# Mutations in a helical minibinder against LptE

The starting design was a 77-residue minibinder directed at an LptE-family outer-membrane component of the lipooligosaccharide transport system of Campylobacterales.

Target sequence: MRFWILVFIAMLVTGCGYKPSSKIAESVLGNLIYVEVTINVEDPKNSVLIKDALKEVFISRLGRNIVPIEDAETKVYASLGSVSFPAIMHKDGFSVAYRANVTLNIKTVYSSGKQEHISTTGSYDFFVKTNNVITDTERFDAIKSASFDALDEYVATLSMRGLQ

Starting sequence: KRRIRIIMIRFEIIYSNFMRKLRKIIKRSRELIKAKKKNKNEKRKEQARFFFRLILEQFRRYYKRFLRKLREVAREL

Backbone model:
């Protein structure tokens, strides 16, 4: 079983090495996308870091297609629903690994006026060298990684709804 | 000894992240198969091709991340 999984993975890796994710998102969201990121949850200590992390995620996945609202055929309004960092692994009474969970609530407004509301969750597990302490850098990187997961699920969810 | 233990924990975490995403990708692949059986009109076929490409791109992206993380831990050995 594991050998067949490795063969499948190898076949996919040996395919085309570069495909811009903006082209795939383009098939779902259109060519010209406006993105607005807001924080609806009261989390004052992390709000700037979280907003910056979410902006980087959208720029990384959609950057070539992001335009001002006046030029956009599709408008994406993303808001943070929740962020959590439960401990997932303990050694000798100390937490050594955490899971960042990020929930995004995303409203998509198409040029037709049609609206879709999608809520997705992304997760990212990470090791922490300092016992029981998550540094600001570790938290920022974890939120970004979990947000990438959540955004990828958003695009997949939109793509799947188009098939129904 | 302590260093080896830390390295094993990091491998477990890297594996957990990849397997979690792989399970999501497999779930989406099953949904695609169901959708293709249900609808066969021309517009649905085109959308299914794009969704399949999306699934492949996500797998490729997270597999590359998985390999990169493994190399980073191996370099710290």
């Amino acid at each position: 079983m594991r050998f067949w999984i490795l063969v499948f993975i190898a076949m996919l890796v040996t395919g085309c090495g570069y495909k811009p994710s903006s082209k795939i998102a383009e098939s779902v969201l259109g060519n010209l996308i406006y993105v607005e990121v807001t924080i609806n949850v009261e989390d004052p200590k992390n709000s700037v870091l979280i907003k910056d992390a979410l902006k980087e995620v959208f720029i990384s996945r959609l950057g070539r297609n992001i335009v001002p609202i006046e030029d956009a055929e599709t408008k994406v309004y993303a808001s943070l629903g929740s962020v959590s960092f439960p401990a997932i692994m303990h050694k000798d009474g100390f937490s050594v690994a955490y899971r960042a969970n990020v929930t995004l609530n995303i409203k998509t407004v198409y040029s037709s006026g049609k609206q879709e509301h999608i809520s997705t969750t992304g997760s990212y597990d990470f090791f922490v060298k300092t016992n029981n302490v998550i540094t600001d850098t570790e938290r920022f990187d974890a939120i970004k990684s979990a947000s990438f997961d959540a955004l990828d699920e958003y695009v997949a969810t939109l793509s799947m709804r188009g098939l129904q | 000894k302590r260093r080896i233990r830390i390295i094993m924990i990091r491998f477990e975490i890297i594996y957990s992240n990849f397997m979690r995403k792989l399970r999501k990708i497999i779930k989406r692949s099953r949904e695609l198969i169901k959708a293709k059986k249900k609808n066969k009109n021309e517009k649905r076929k085109e959308q299914a091709r794009f969704f399949f490409r999306l699934i492949l791109e996500q797998f490729r992206r997270y597999y590359k991340r998985f390999l990169r993380k493994l190399r980073e831990v191996a370099r710290e050995l």

The binder laid two helices against the target. The first ran along the target's strand residues S123 to F127 and on toward its D149 and E153. The second met the target's I24 and the helical stretch from D152 to L163. All structures were computed, and every verdict on binding came from a prediction rather than a measurement. Each mutant was built from the current lead, the best design to that point, and mutations always refer to the binder.

## R10S, R20W and E57G

R10 rested on the target's F127, R20 formed a salt bridge with target D125, and E57 touched target I24. With these mutations, the binder likely ranked far below the current lead. No reliable bound structure emerged. Losing the salt bridge or loosening a helix with glycine could have contributed.

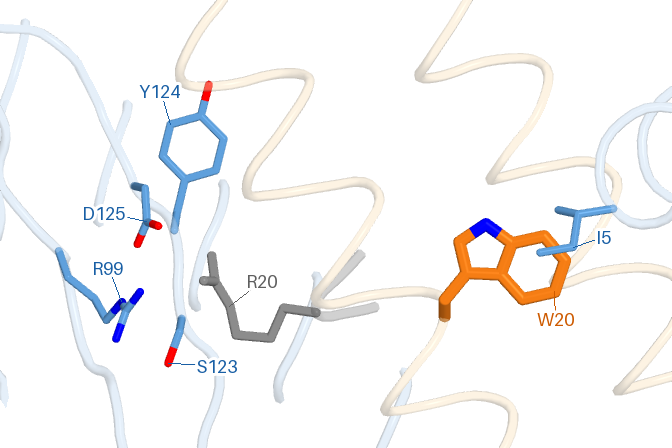
R20W laid onto the earlier pose near target R99, S123 and D125, with the old side chain gray, the new one orange and target residues blue. Dashes in these pictures mark polar contacts in a single prediction; the discussion ignores those that don't recur across predictions.

## Q58H

Q58 lay against the target's D152 and hydrogen-bonded to its backbone. When Q58H was introduced, predicted binding declined sharply. The mutant could not be placed with confidence, suggesting that the rigid ring could not reproduce glutamine's reach and hydrogen-bond geometry.

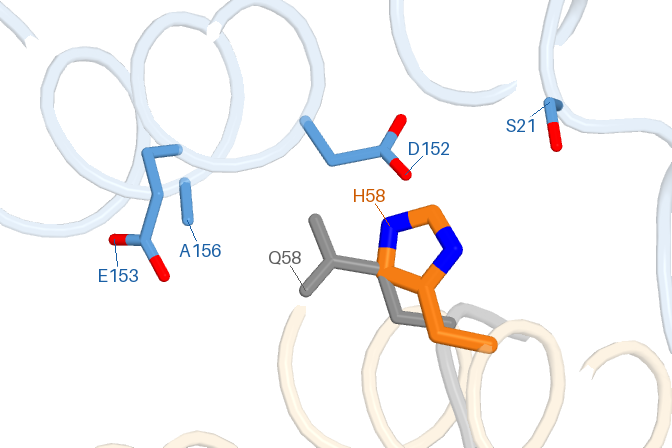
Q58H beside target D152, E153 and A156.

## F50P, E57Q and Y62Q

F50 touched the target's S27, E57 met its I24, and Y62 hydrogen-bonded to its D152. Introduced together, these mutations were a large setback for predicted binding. Q57 gained a hydrogen bond to the backbone of target S21, but P50 and Q62 only grazed their partners. Proline may also have distorted the second helix.

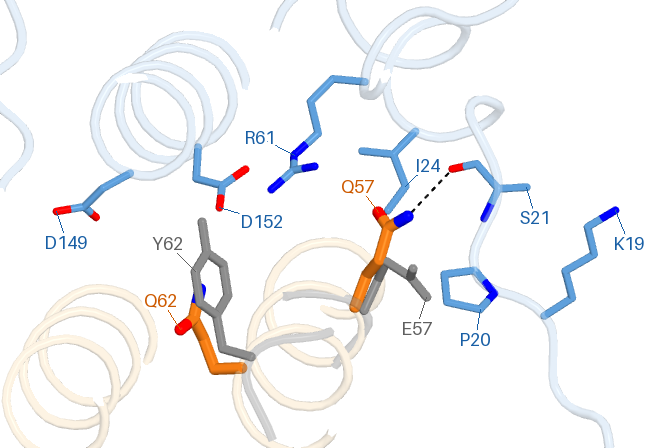
E57Q and Y62Q near target S21, I24 and D152.

## R20Y, Q47T and F59V

R20 paired with the target's D125, Q47 rested on its L163, and F59 brushed its I9. This mutant likely ranked far below the current lead, and its placement was uncertain. Tyrosine, like tryptophan earlier, removed the charge facing D125, although neither replacement was tested alone.

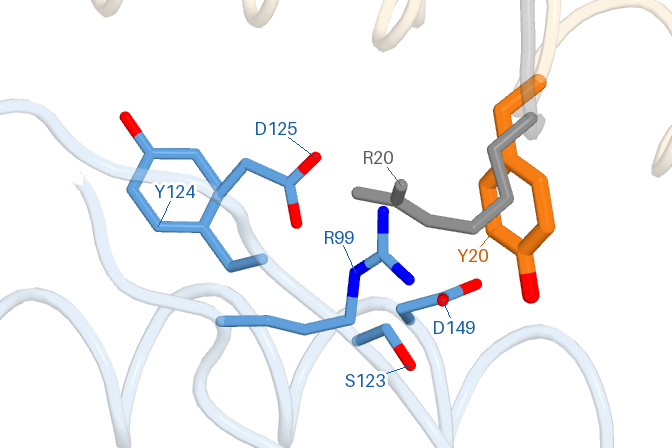
R20Y laid onto the earlier pose near target R99, S123 and D125.

## L54S

L54 nestled among the target's I24, V155 and A156. When L54S was introduced, predicted binding fell steeply. Of those partners, serine kept only I24, probably being too small and polar to cover this hydrophobic patch.

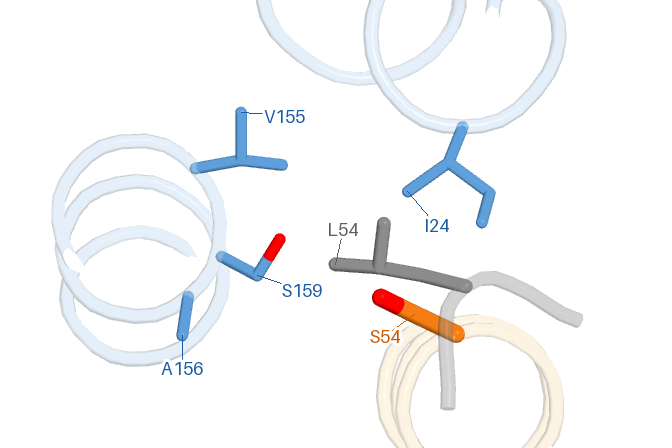
L54S facing target I24, V155 and A156.

## R28L, N39D and L54Q

R28 formed a salt bridge with the target's E153 and a hydrogen bond with its T157, N39 grazed its L163, and L54 covered the hydrophobic patch. The combination was a large setback for predicted binding. L28 retained only target A156, while Q54 hydrogen-bonded to target S159 but lost V155 and A156. Despite the accompanying mutations, this agreed with position 54 needing a nonpolar side chain.

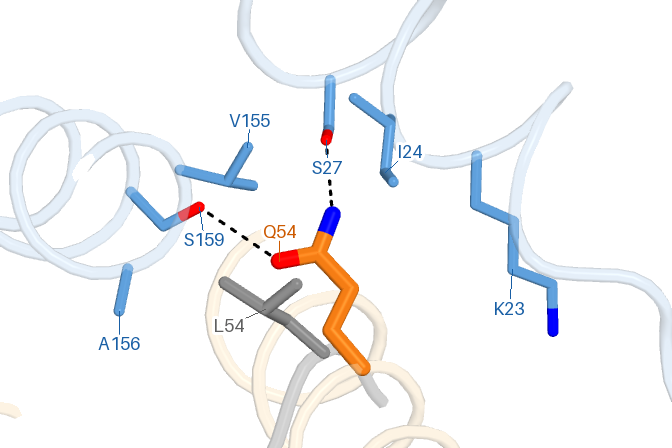
L54Q near target I24, V155, A156 and S159.

## L32R

L32 made only glancing contact with the target's L163. With L32R, the binder likely ranked far below the current lead, and no dependable complex was obtained. So slight a contact did not explain the loss, though a charge here may have disturbed packing between the binder's helices.

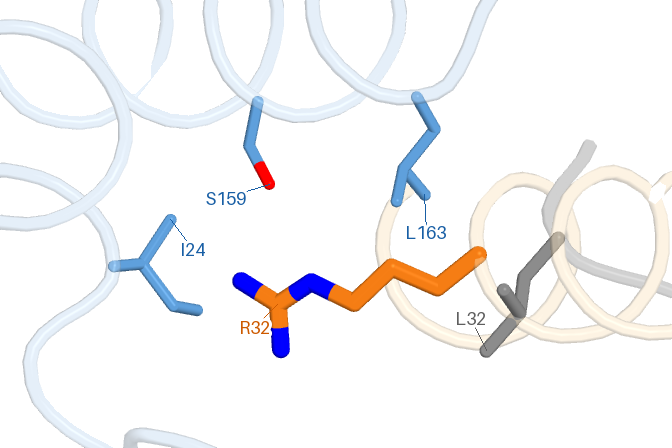
L32R near target I24, S159 and L163.

## E12D, L56A and Q58N

E12 brushed the target's M89, L56 had no consistent partner, and Q58 bonded to the backbone of target D152. When these mutations were introduced, predicted binding declined greatly, leaving the bound arrangement unresolved. Asparagine kept the amide but may have been too short, although the other mutations could also have mattered.

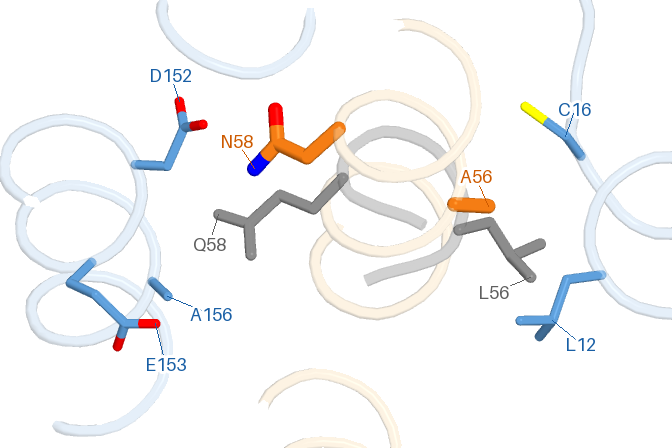
Q58N and L56A with target C16, D152 and A156.

## F52Y

F52 made no lasting contact with the target. Introduced into this binder, F52Y was an improvement for predicted binding, and the mutant became the current lead. Y52 likewise had no regular partner, and the only new proximity was between like charges, binder R53 and target K19. The contacts did not explain the gain.

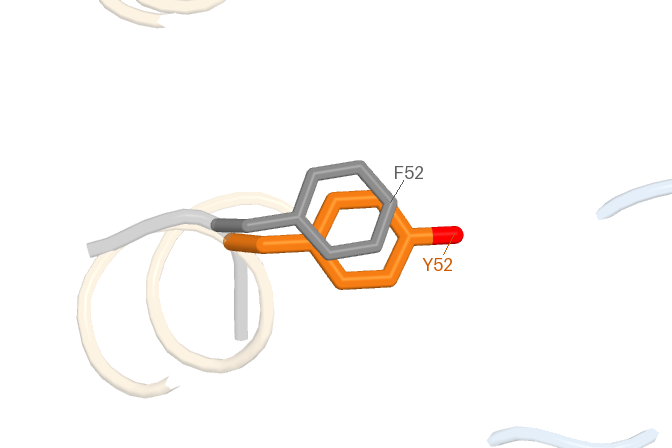
F52Y, with no target residue close enough to be drawn.

## R44K, Q58L and F59R

R44 hydrogen-bonded to the target's backbone from G162 to Q164, Q58 bonded to that of D152, and F59 lay against target I9 and V13. With these mutations, the binder likely ranked far below the current lead, and its position could not be established. Leucine could not supply glutamine's hydrogen bond, and arginine put a charge beside hydrophobic residues, so either may have contributed.

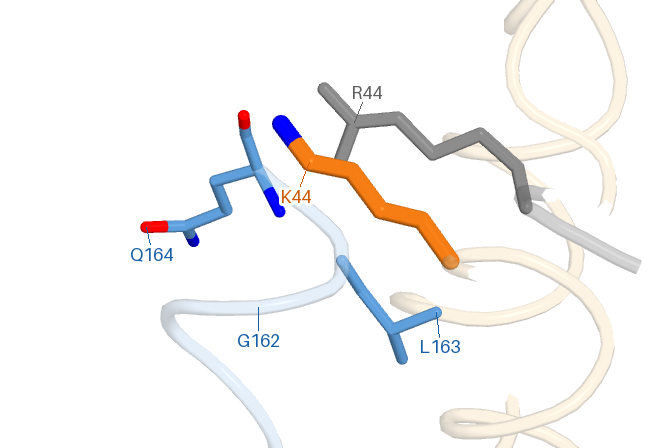
R44K laid onto the earlier pose beside target G162, L163 and Q164.

## Q47L

Q47 leaned on the target's L163. When Q47L was introduced, predicted binding dropped markedly. Leucine touched both G162 and L163 of the target, while binder R44 lost its hydrogen bond to G162. These modest shifts did not account for so large a decline.

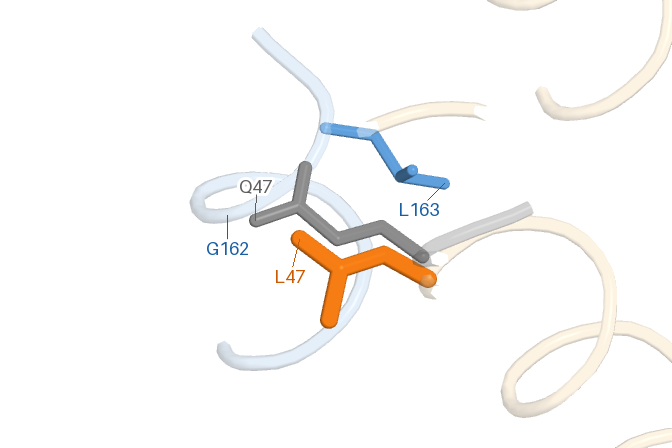
Q47L beside target G162 and L163.

## I13L, R28Y and K38E

I13 sat against the target's A97 and D125 to F127, R28 engaged its E153, A156 and T157, and K38 had no regular partner. Together, the mutations improved predicted binding, and all were carried forward with F52Y in the current lead.

L13 kept the same partners, and E38 stayed clear of the target. Y28 hydrogen-bonded to target E153 and lay across A156 and M160, while binder R5 and K24 gained salt bridges to target D92 and E153, respectively. Tyrosine plausibly suited this part-acidic, part-hydrophobic surface, but no mutation could be credited alone.

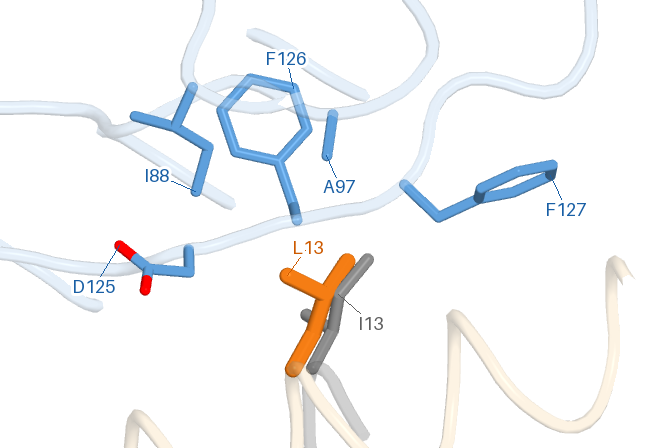
I13L against target A97, D125, F126 and F127.

## I25A, K37R and R44K

I25 and K37 had no consistent target contacts, whereas R44 bonded to the backbone of target L163 and Q164. This mutant likely ranked far below the current lead. K44 still bonded to the target's backbone, at G162 and Q164, R37 remained unengaged, and A25 grazed target F8. The contacts offered no clear cause.

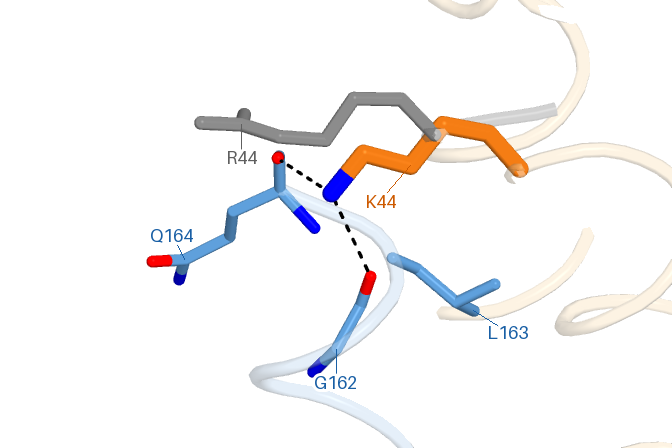
R44K beside target G162, L163 and Q164.

## I6T, K37R and R44K

I6 rested on the target's F127, K37 was unengaged, and R44 held the target's terminal backbone. When these mutations were introduced, predicted binding held steady, and the current lead was retained. T6 still met F127 and K44 kept backbone hydrogen bonds, though binder R5 lost its salt bridge. Since K37R and R44K were tolerated here, I25A probably caused the preceding decline, perhaps by weakening the binder's core.

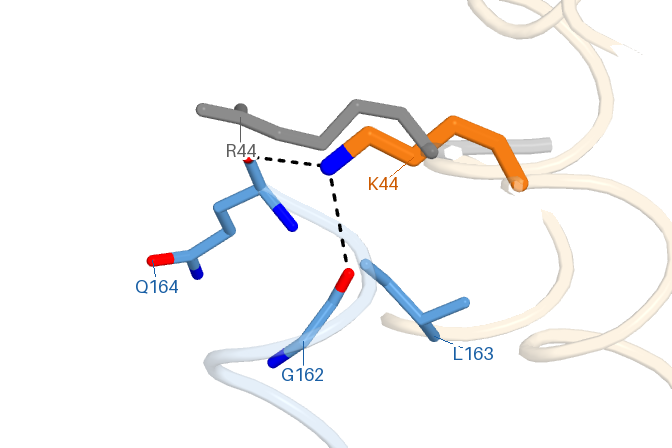
R44K near target G162, L163 and Q164.

## A35V, F51D and R60A

A35 touched the target's L163, F51 spanned its A156, S159, M160 and L163, and R60 skimmed its C16. These mutations were a large setback for predicted binding. V35 only grazed target M160, A60 met target Y18, and D51 was left with a hydrogen bond to target S159. Placing a carboxylate on a largely hydrophobic surface was a plausible cause, though it was not isolated.

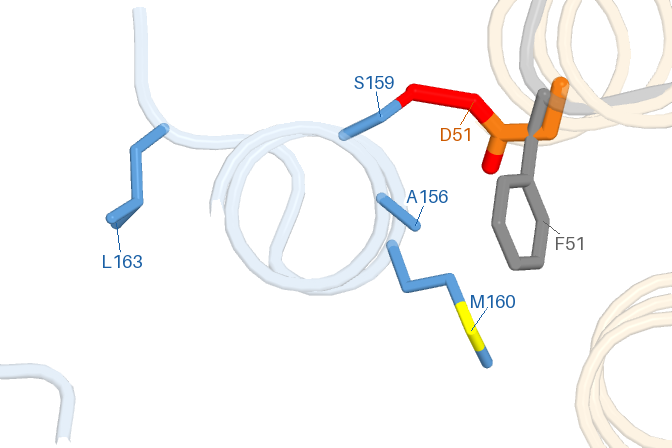
F51D facing target A156, S159, M160 and L163.

## What the predictions favored

The best design carried I13L, R28Y, K38E and F52Y. It had a confidently modelled interface and was predicted to bind better than the start.

Final sequence: KRRIRIIMIRFELIYSNFMRKLRKIIKYSRELIKAKKENKNEKRKEQARFFYRLILEQFRRYYKRFLRKLREVAREL

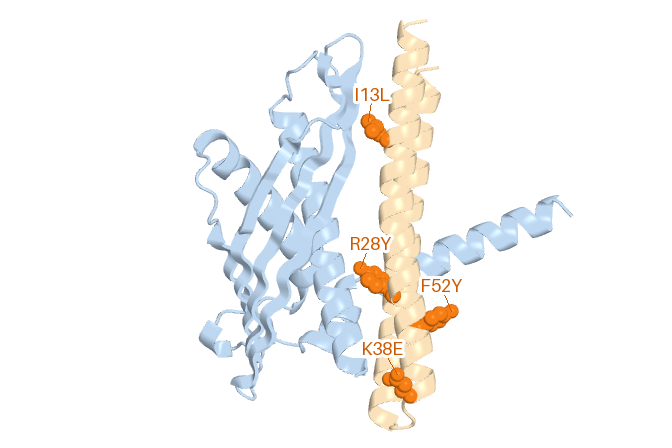
The final complex, with the target pale blue, the binder pale orange and side chains that differ from the start as orange spheres.

The predictions favored nonpolar side chains on the target's hydrophobic patches: binder L54 against I24, V155 and A156, F51 against M160 and L163, and I9 and L13 near F127. Its acidic residues were met by positive charges, with binder R20 facing D125 and K21, K24 and K27 facing D149 or E153, and by hydrogen-bond donors, with binder Y28 at E153 and Q58 and Y62 at D152. Arginine or lysine at binder position 44 could reach the target's terminal backbone.

Single mutants argued most clearly against serine at binder position 54, histidine at 58, leucine at 47 and arginine at 32. Combined mutants cautioned less directly against aromatics at 20, proline at 50, aspartate at 51 and alanine at 25.